# Residue-Level Determinants of a Helical Minibinder Interface on BMI-1

The target is the Polycomb complex protein BMI-1-A, a core component of Polycomb repressive complex 1. The binder is a 66-residue helical minibinder.

Target sequence: MSLLKMPLQQLNPHIMCVLCAGYLVDATTIIECLHSFCRSCIVKYLQSSHHCPVCDAEVHKTKPLLHIRPDRPLQDIVNKLVPGLVYDETQSPPGIRRKDRKRRHCSHR

Starting binder sequence: PPEVEIDDPEEWARWLAKYERLLQIFAPMIRTLRARARRGDRAAARDYREFRRLYRELRRRIEAAQ

This is the structural model for those sequences.
């Protein structure tokens, strides 16, 4: 049993995207309700619904894409916690550029 | 958080509350990493230092915004 697993299990609801069931990639937050999703997931979702997937709050009547923002502090946390993202360099091949690898959990268009 | 262009004070306060909640969730993990680092776990020491830096940066932003 790993002590690190217990804290990660408590964090998962806050660092995962409900739309793809994976960890956040390019974390993007709805400014009205502050729920967060992968950028590609929420951009696609808002093409057919103007409401938050989590709480059903209206994001914006006509232009929901103006009411989402990148959430860099949250993405930094996700990258640190989830091995195999851009910041897992202890076991990663060192020659790979850091920002262009591993979107295993969010492959939606 | 730096470079988040939020100029509405009420919206900014809600973002700060989100990050404060995340910091509270972080605290047990940071304490675990520190304890392992004190026992000589070098990977834990590196992770502790990086998470502590993130934690301090977020906290400083929260305090400066109030």
């Amino acid at each position: 049993m790993s002590l690190l697993k217990m804290p990660l299990q408590q964090l998962n609801p806050h660092i995962m995207c409900v739309l793809c069931a994976g960890y956040l990639v390019d974390a993007t937050t709805i400014i009205e309700c502050l729920h967060s999703f992968c950028r590609s997931c929420i951009v696609k979702y808002l093409q057919s619904s103007h409401h938050c997937p989590v709480c059903d709050a209206e994001v914006h009547k006509t232009k929901p894409l103006l009411h989402i923002r990148p959430d860099r502090p949250l993405q930094d946390i996700v990258n640190k916690l989830v091995p195999g993202l851009v910041y897992d360099e202890t076991q990663s091949p060192p020659g790979i550029r850091r920002k262009d690898r591993k979107r295993r959990h969010c492959s939606h268009r | 958080p730096p470079e988040v262009e939020i100029d509405d004070p009420e919206e900014w306060a809600r973002w700060l509350a989100k990050y404060e909640r995340l910091l509270q969730i972080f605290a047990p993990m940071i304490r675990t990493l520190r304890a392992r680092a004190r026992r000589g776990d070098r990977a834990a020491a590196r992770d502790y230092r990086e998470f502590r830096r993130l934690y301090r940066e977020l906290r400083r932003r929260i305090e400066a915004a109030q």

The site combines target helices (P7 to H14 and R72 to L81), strand residues (T29, L34, S36, R69, P70) and a loop containing I31 and E32. It offers nonpolar patches beside charged groups. In the starting model, binder W15 and K18 cover the strand region, R14 and E11 face the I31 loop, and L22, I25, F26 and M29 continue along the target's helices. Binder helix 2 adds E50, F51 and L58.

Structures and outcomes alike are computed, not measured: each verdict on binding reflects how a structure prediction model rates that variant's interface. Whether any of these designs really binds is unknown. Each trial is compared with the current lead, which at first is the starting design.

## 1. R14→E

R14→E is predicted to bind worse, so the current lead stays. Binder R14 hydrogen-bonds through its side chain to the backbone of target I31 and E32. The model finds no reliable placement for E14. Reversing the charge beside target E32 probably creates repulsion where there was attraction.

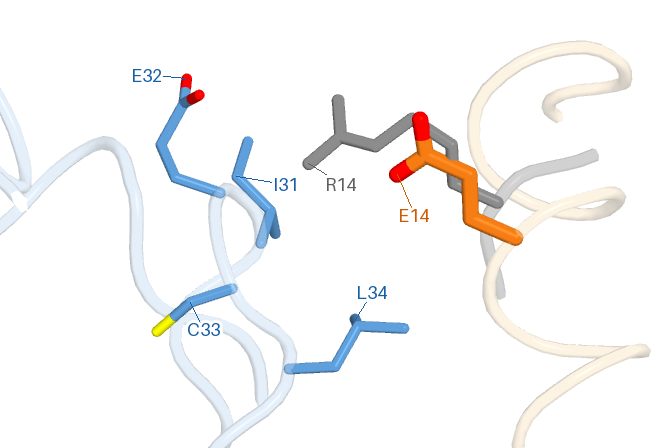
Close-up of R14→E, with the old side chain gray, the new one orange and target residues I31, E32, C33 and L34 blue. Only one of the repeated predictions is pictured each time, with dashes for its possible hydrogen bonds; a bond that most other predictions lack is treated as absent in the text.

## 2. E11→I

Predicted affinity is essentially unchanged with E11→I, and the mutation is not carried forward. Binder E11 packs against target I31 and forms a salt bridge with target R69. I11 keeps the first contact and loses the second. A nonpolar side chain suits I31, which may offset the lost charge pairing.

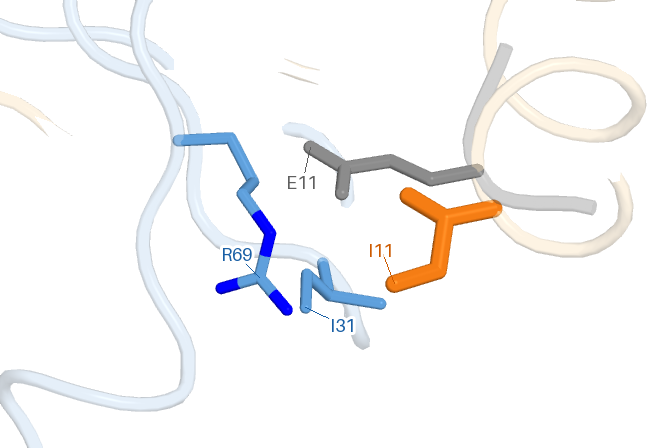
Close-up of E11→I, the old binder laid onto the new pose, with target residues I31 and R69.

## 3. E11→Q and L22→R

Together, E11→Q and L22→R rank worse than the current lead, which is retained. Binder E11 had its salt bridge to target R69, and L22 rested against target H14; neither replacement is placed with confidence. Q11 lacks the charge to pair with R69, and R22 puts a charge where a nonpolar side chain sat. Either could contribute, and the trial cannot separate them.

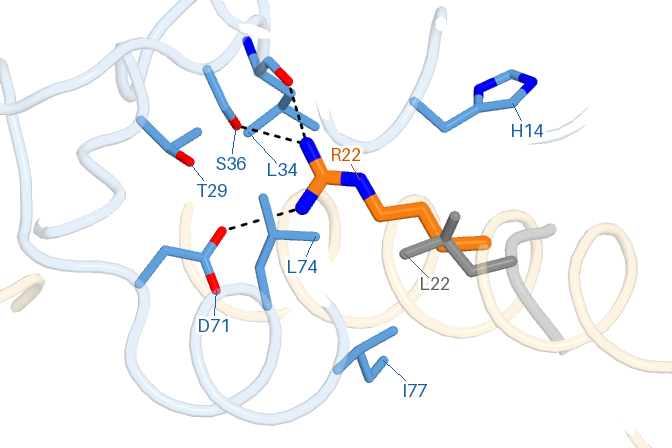
Close-up of L22→R, with target residues H14, T29, L34, S36, D71, L74 and I77.

## 4. I6→H

I6→H is computed to be neutral, leaving the current lead in place. In the binder's opening loop, I6 lies against target R69, whereas H6 makes no lasting contact with the target. The lack of any penalty suggests that the original contact contributes little.

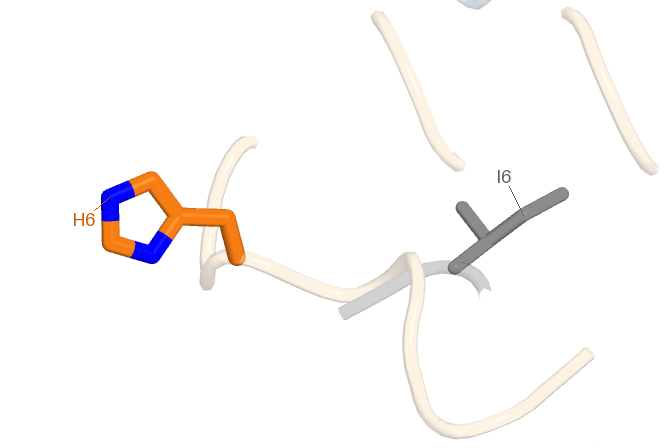
Close-up of I6→H, the old binder laid onto the new pose, with no target residue close enough to be drawn.

## 5. R14→H

With R14→H, predicted affinity is lower, and the current lead does not change. The arginine's hydrogen bonds to the backbone of target I31 and E32 are again at stake, and H14 has no dependable position in the model. Histidine is shorter and mostly uncharged at neutral pH, so it is probably a poor stand-in for arginine here.

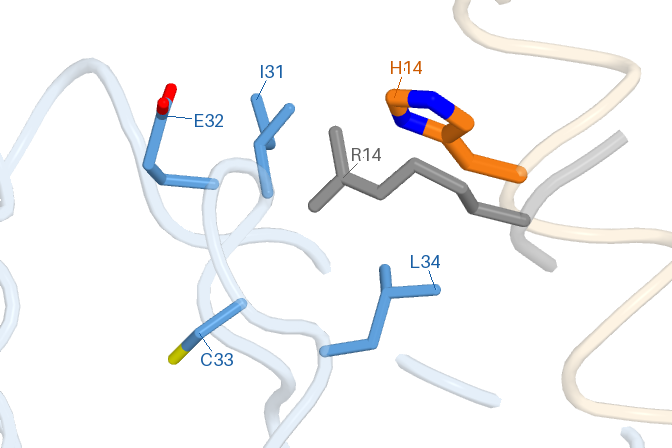
Close-up of R14→H, with target residues I31, E32, C33 and L34.

## 6. W15→N

W15→N is predicted to bind far worse and is dropped. Binder W15, on helix 1, spreads across target T29, L34, R69 and D71. N15 is not confidently placed against any of them. Asparagine is small and polar, so it likely cannot replace the broad nonpolar surface of tryptophan.

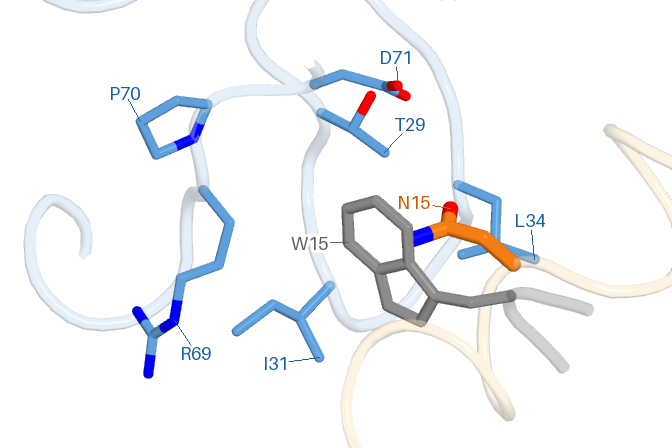
Close-up of W15→N, with target residues T29, I31, L34, R69, P70 and D71.

## 7. R46→F

R46→F ranks about level with the current lead, which is kept. Neither R46 nor F46, on binder helix 2, holds a lasting contact with the target. Elsewhere, binder F26 loses its packing on target I77 and E50 its salt bridge with target K80, yet the prediction barely moves. The contacts do not explain why these losses carry no cost.

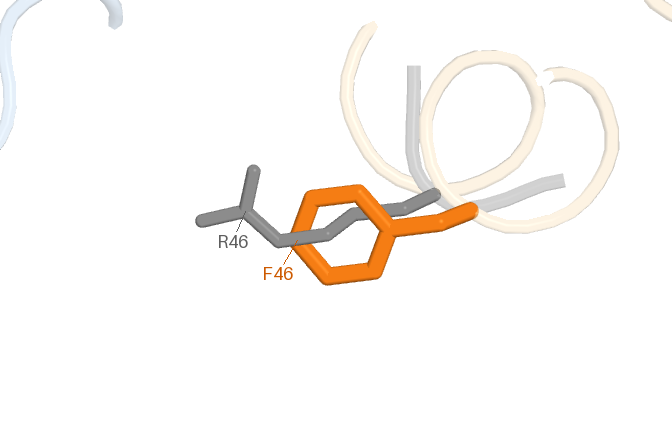
Close-up of R46→F, the old binder laid onto the new pose, with no target residue close enough to be drawn.

## 8. L22→T and Y48→F

The pair L22→T and Y48→F is computed to be unfavorable, and the current lead stands. Binder L22 packs on target H14, while Y48 has no lasting target contact to lose. Neither new side chain is modelled with confidence. Threonine is smaller and more polar than leucine, which may weaken the contact with H14, but the two mutations were not tested apart.

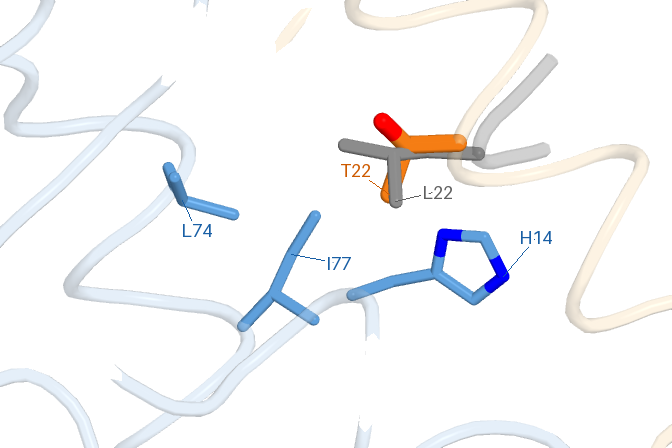
Close-up of L22→T, with target residues H14, L74 and I77.

## 9. F26→Q

F26→Q is predicted to bind worse, so F26 remains in the current lead. This binder residue packs against target I77 and L81, two nonpolar side chains. Q26 has no trustworthy placement there. A polar amide is probably a poor match for such greasy surroundings.

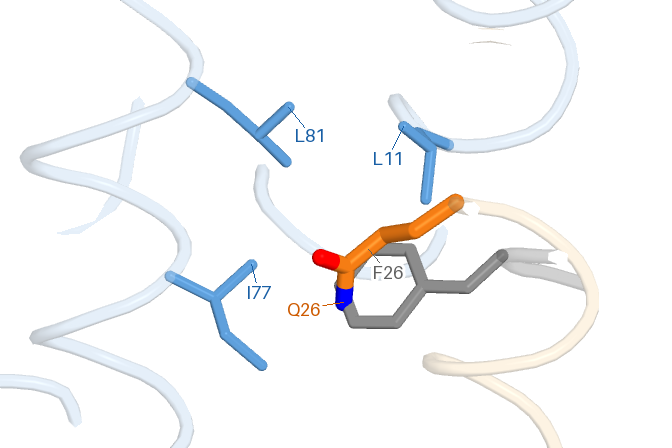
Close-up of F26→Q, with target residues L11, I77 and L81.

## 10. E3→D and F51→I

E3→D and F51→I together rank better, and the pair becomes the current lead. Binder E3 only grazed target R72, and D3 makes no lasting contact in this model. On helix 2, F51 packed on target K80 and L81; I51 keeps only L81. Binder R14 also gains packing on target L34. The contacts do not show which mutation brings the benefit.

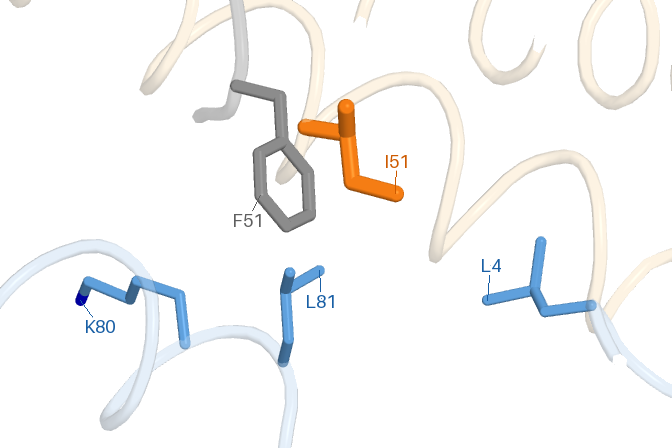
Close-up of F51→I, with target residues L4, K80 and L81.

## 11. F26→M

F26→M is predicted to bind far better and is carried forward in the new current lead. M26 itself touches target I77 only lightly, where F26 had packed on it. The gains lie nearby: binder I25 and P28 now pack on target P7, and M29 on target L8, although I25 gives up H14. Methionine is slimmer than phenylalanine but still nonpolar, which may let its neighbors settle closer.

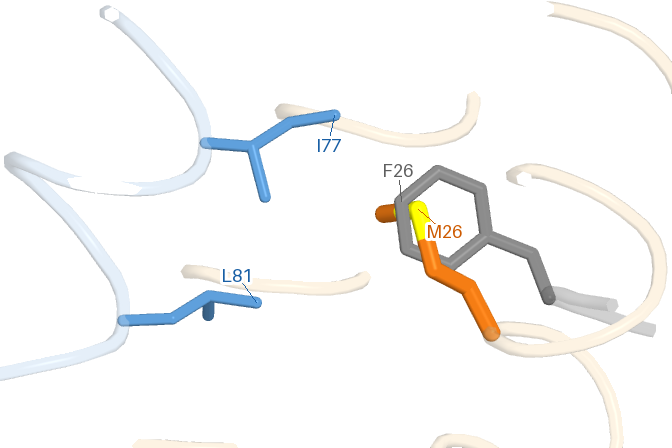
Close-up of F26→M, with target residues I77 and L81.

## 12. W15→F and K18→P

Predicted affinity is far lower with W15→F and K18→P, and both are discarded. Binder W15 covers target T29, L34, R69 and D71. K18 hydrogen-bonds to target T29, S36 and the backbone of L34, and forms a salt bridge with target D71. Neither replacement is confidently placed. Proline removes the lysine's charge and tends to disrupt helices, a likely problem, but the share due to W15→F is unknown.

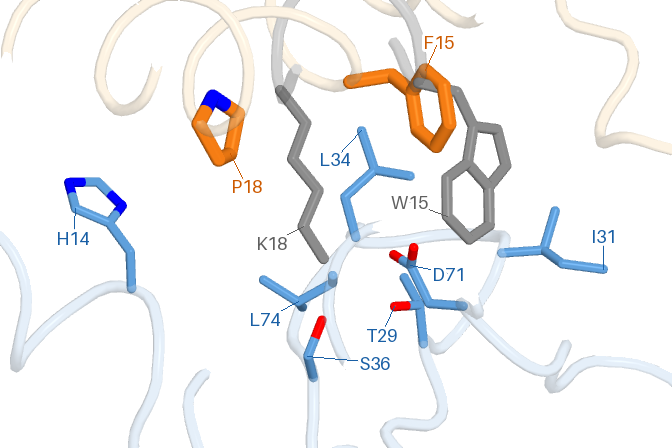
Close-up of W15→F and K18→P, with target residues H14, T29, I31, L34, S36, D71 and L74.

## 13. W15→L and D47→T

W15→L with D47→T ranks worse, leaving the current lead intact. L15 retains packing on target L34 but loses T29, R69 and D71, plausibly because leucine is smaller than tryptophan. At position 47, the binder's aspartate packed on target L85 while lying near the like-charged D88; T47 makes no lasting contact. A new salt bridge from binder E5 to target R72 does not rescue the prediction, and the two mutations cannot be judged separately.

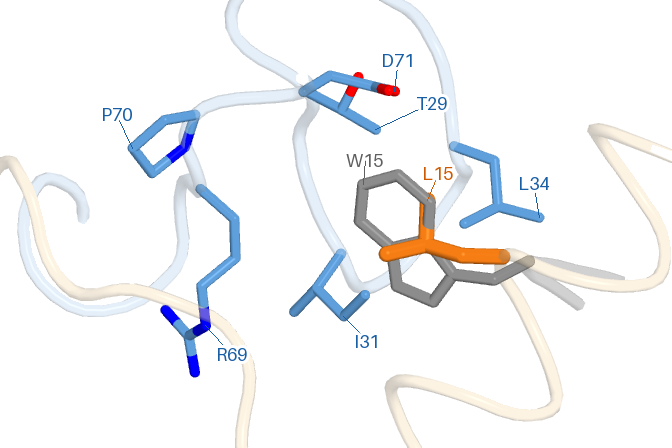
Close-up of W15→L, with target residues T29, I31, L34, R69, P70 and D71.

## 14. D3→S

D3→S is computed to be unfavorable, and D3 is retained. In the current lead, this loop residue packs on target R72; S3 only skims P70 and R72. Serine lacks the negative charge that suits an arginine, a plausible reason for the loss. Binder R14 also loses its hydrogen bond to the backbone of target E32.

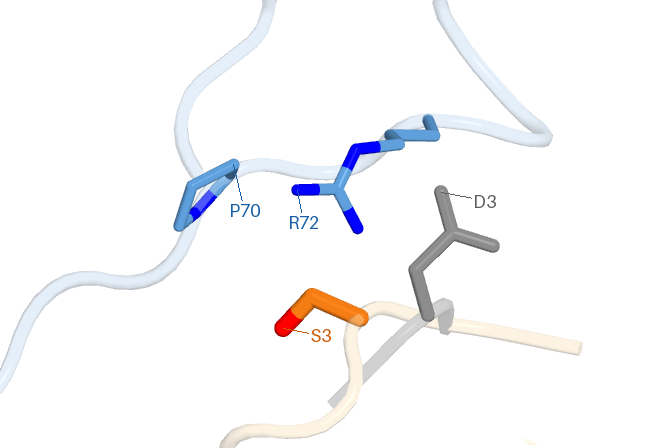
Close-up of D3→S, with target residues P70 and R72.

## 15. E50→L

E50→L is predicted to bind better and joins the current lead. On binder helix 2, E50 hardly reached target K80, while L50 packs on both K80 and L81. A nonpolar side chain probably suits L81 and the aliphatic part of K80. Binder L33 also gains contacts with target P7 and L8.

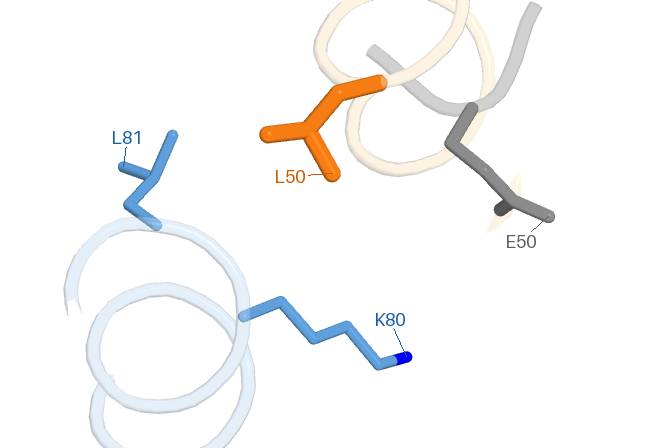
Close-up of E50→L, with target residues K80 and L81.

## 16. R14→E

Revisited in the new current lead, R14→E again ranks worse and is rejected. R14 now packs on target E32 and L34 as well as hydrogen-bonding to the backbone of I31 and E32. E14 only brushes I31 and L34. Like charges near E32 again offer a likely reason, and new packing on target I77 by binder M26 and L58 does not compensate.

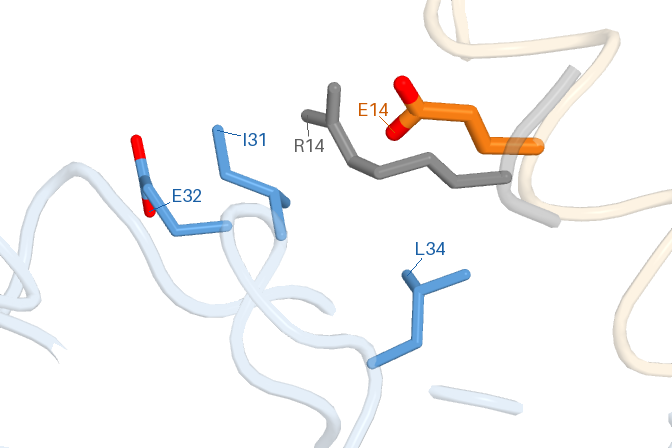
Close-up of R14→E, with target residues I31, E32 and L34.

## 17. Y19→G

Y19→G lowers predicted affinity, so the current lead keeps its tyrosine. Binder Y19 hydrogen-bonds to target D71 and packs on D71 and P73. G19 has no side chain to do either, which probably accounts for much of the loss. A new salt bridge between binder R14 and target E32 is not enough to offset it.

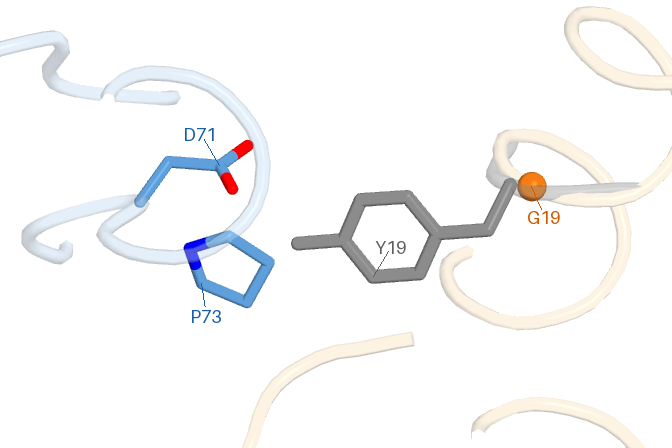
Close-up of Y19→G, with target residues D71 and P73.

## 18. W15→K and L50→D

W15→K and L50→D together are predicted to bind far worse, and neither is kept. K15 barely meets target L34, and D50 loses the packing on K80 and L81. The whole pose shifts, and binder R14 loses its backbone hydrogen bonds to I31 and E32. Replacing two nonpolar side chains with charged ones likely weakens the packing, though their shares remain unresolved.

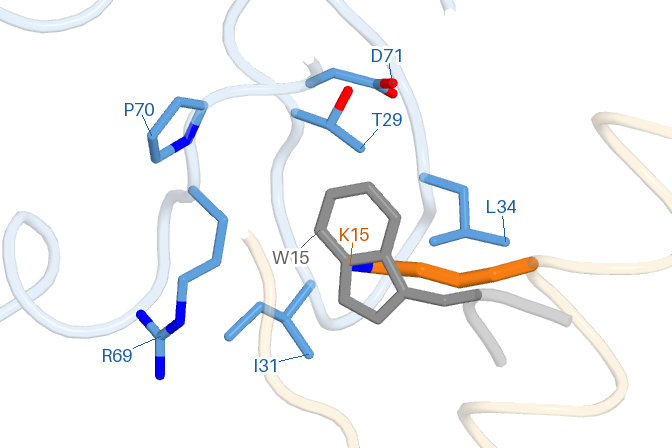
Close-up of W15→K, with target residues T29, I31, L34, R69, P70 and D71.

## 19. I6→W

I6→W ranks worse, and the current lead is unchanged. Binder I6 just grazes target R69, and W6 finds no lasting contact. Losses appear elsewhere: D3 no longer packs on target R72, and R14 drops its hydrogen bonds to the backbone of I31 and E32. Tryptophan's bulk may disturb the loop, but the contacts do not establish this.

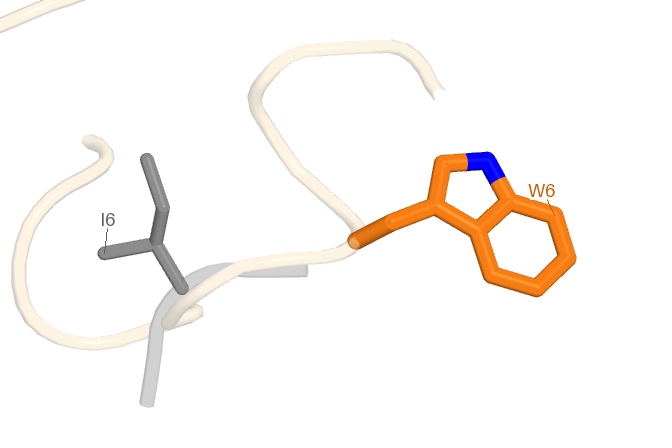
Close-up of I6→W, the old binder laid onto the new pose, with no target residue close enough to be drawn.

## The final design

The overall best is the lead established by E50→L, which also carries E3→D, F51→I and F26→M. It is predicted to bind far better than the starting design, with a confidently modelled interface.

Final binder sequence: PPDVEIDDPEEWARWLAKYERLLQIMAPMIRTLRARARRGDRAAARDYRLIRRLYRELRRRIEAAQ

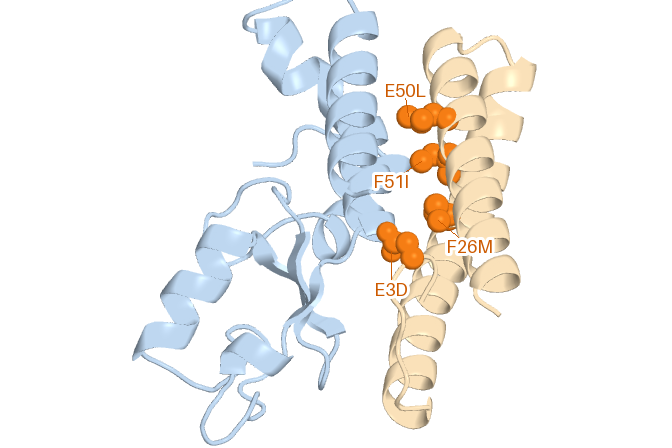
The whole final complex, with the target pale blue, the binder pale orange and the side chains that differ from the start shown as orange spheres.

## What this target wants from a binder

The predictions favor a helix anchored by W15 over target T29, L34, R69 and D71. Every replacement there ranks worse, although only asparagine was tried alone. Beside it, R14 should stay arginine: glutamate and histidine both lose out near the I31 and E32 backbone. Y19 earns its place against D71 and P73. K18 has a fitting charge for D71, but its only test was coupled to a change at W15.

Toward the target's helices, the predictions favor nonpolar side chains. Methionine at 26 outranks phenylalanine, while glutamine falls behind. Leucine at 50 improves on glutamate by packing on K80 and L81. Leucine at 22 looks suitable beside H14, though both alternatives came with other mutations. Isoleucine at 51 belongs to a favorable pair whose credit cannot be divided.

At the edge, aspartate at 3 is preferred to serine near R72. Position 11 tolerates isoleucine, and position 6 tolerates histidine but not tryptophan, each judged in the lead of its time. What the predictions advise against is negative charge facing E32, polar groups against I77 and L81, and loss of the broad aromatic surface at position 15.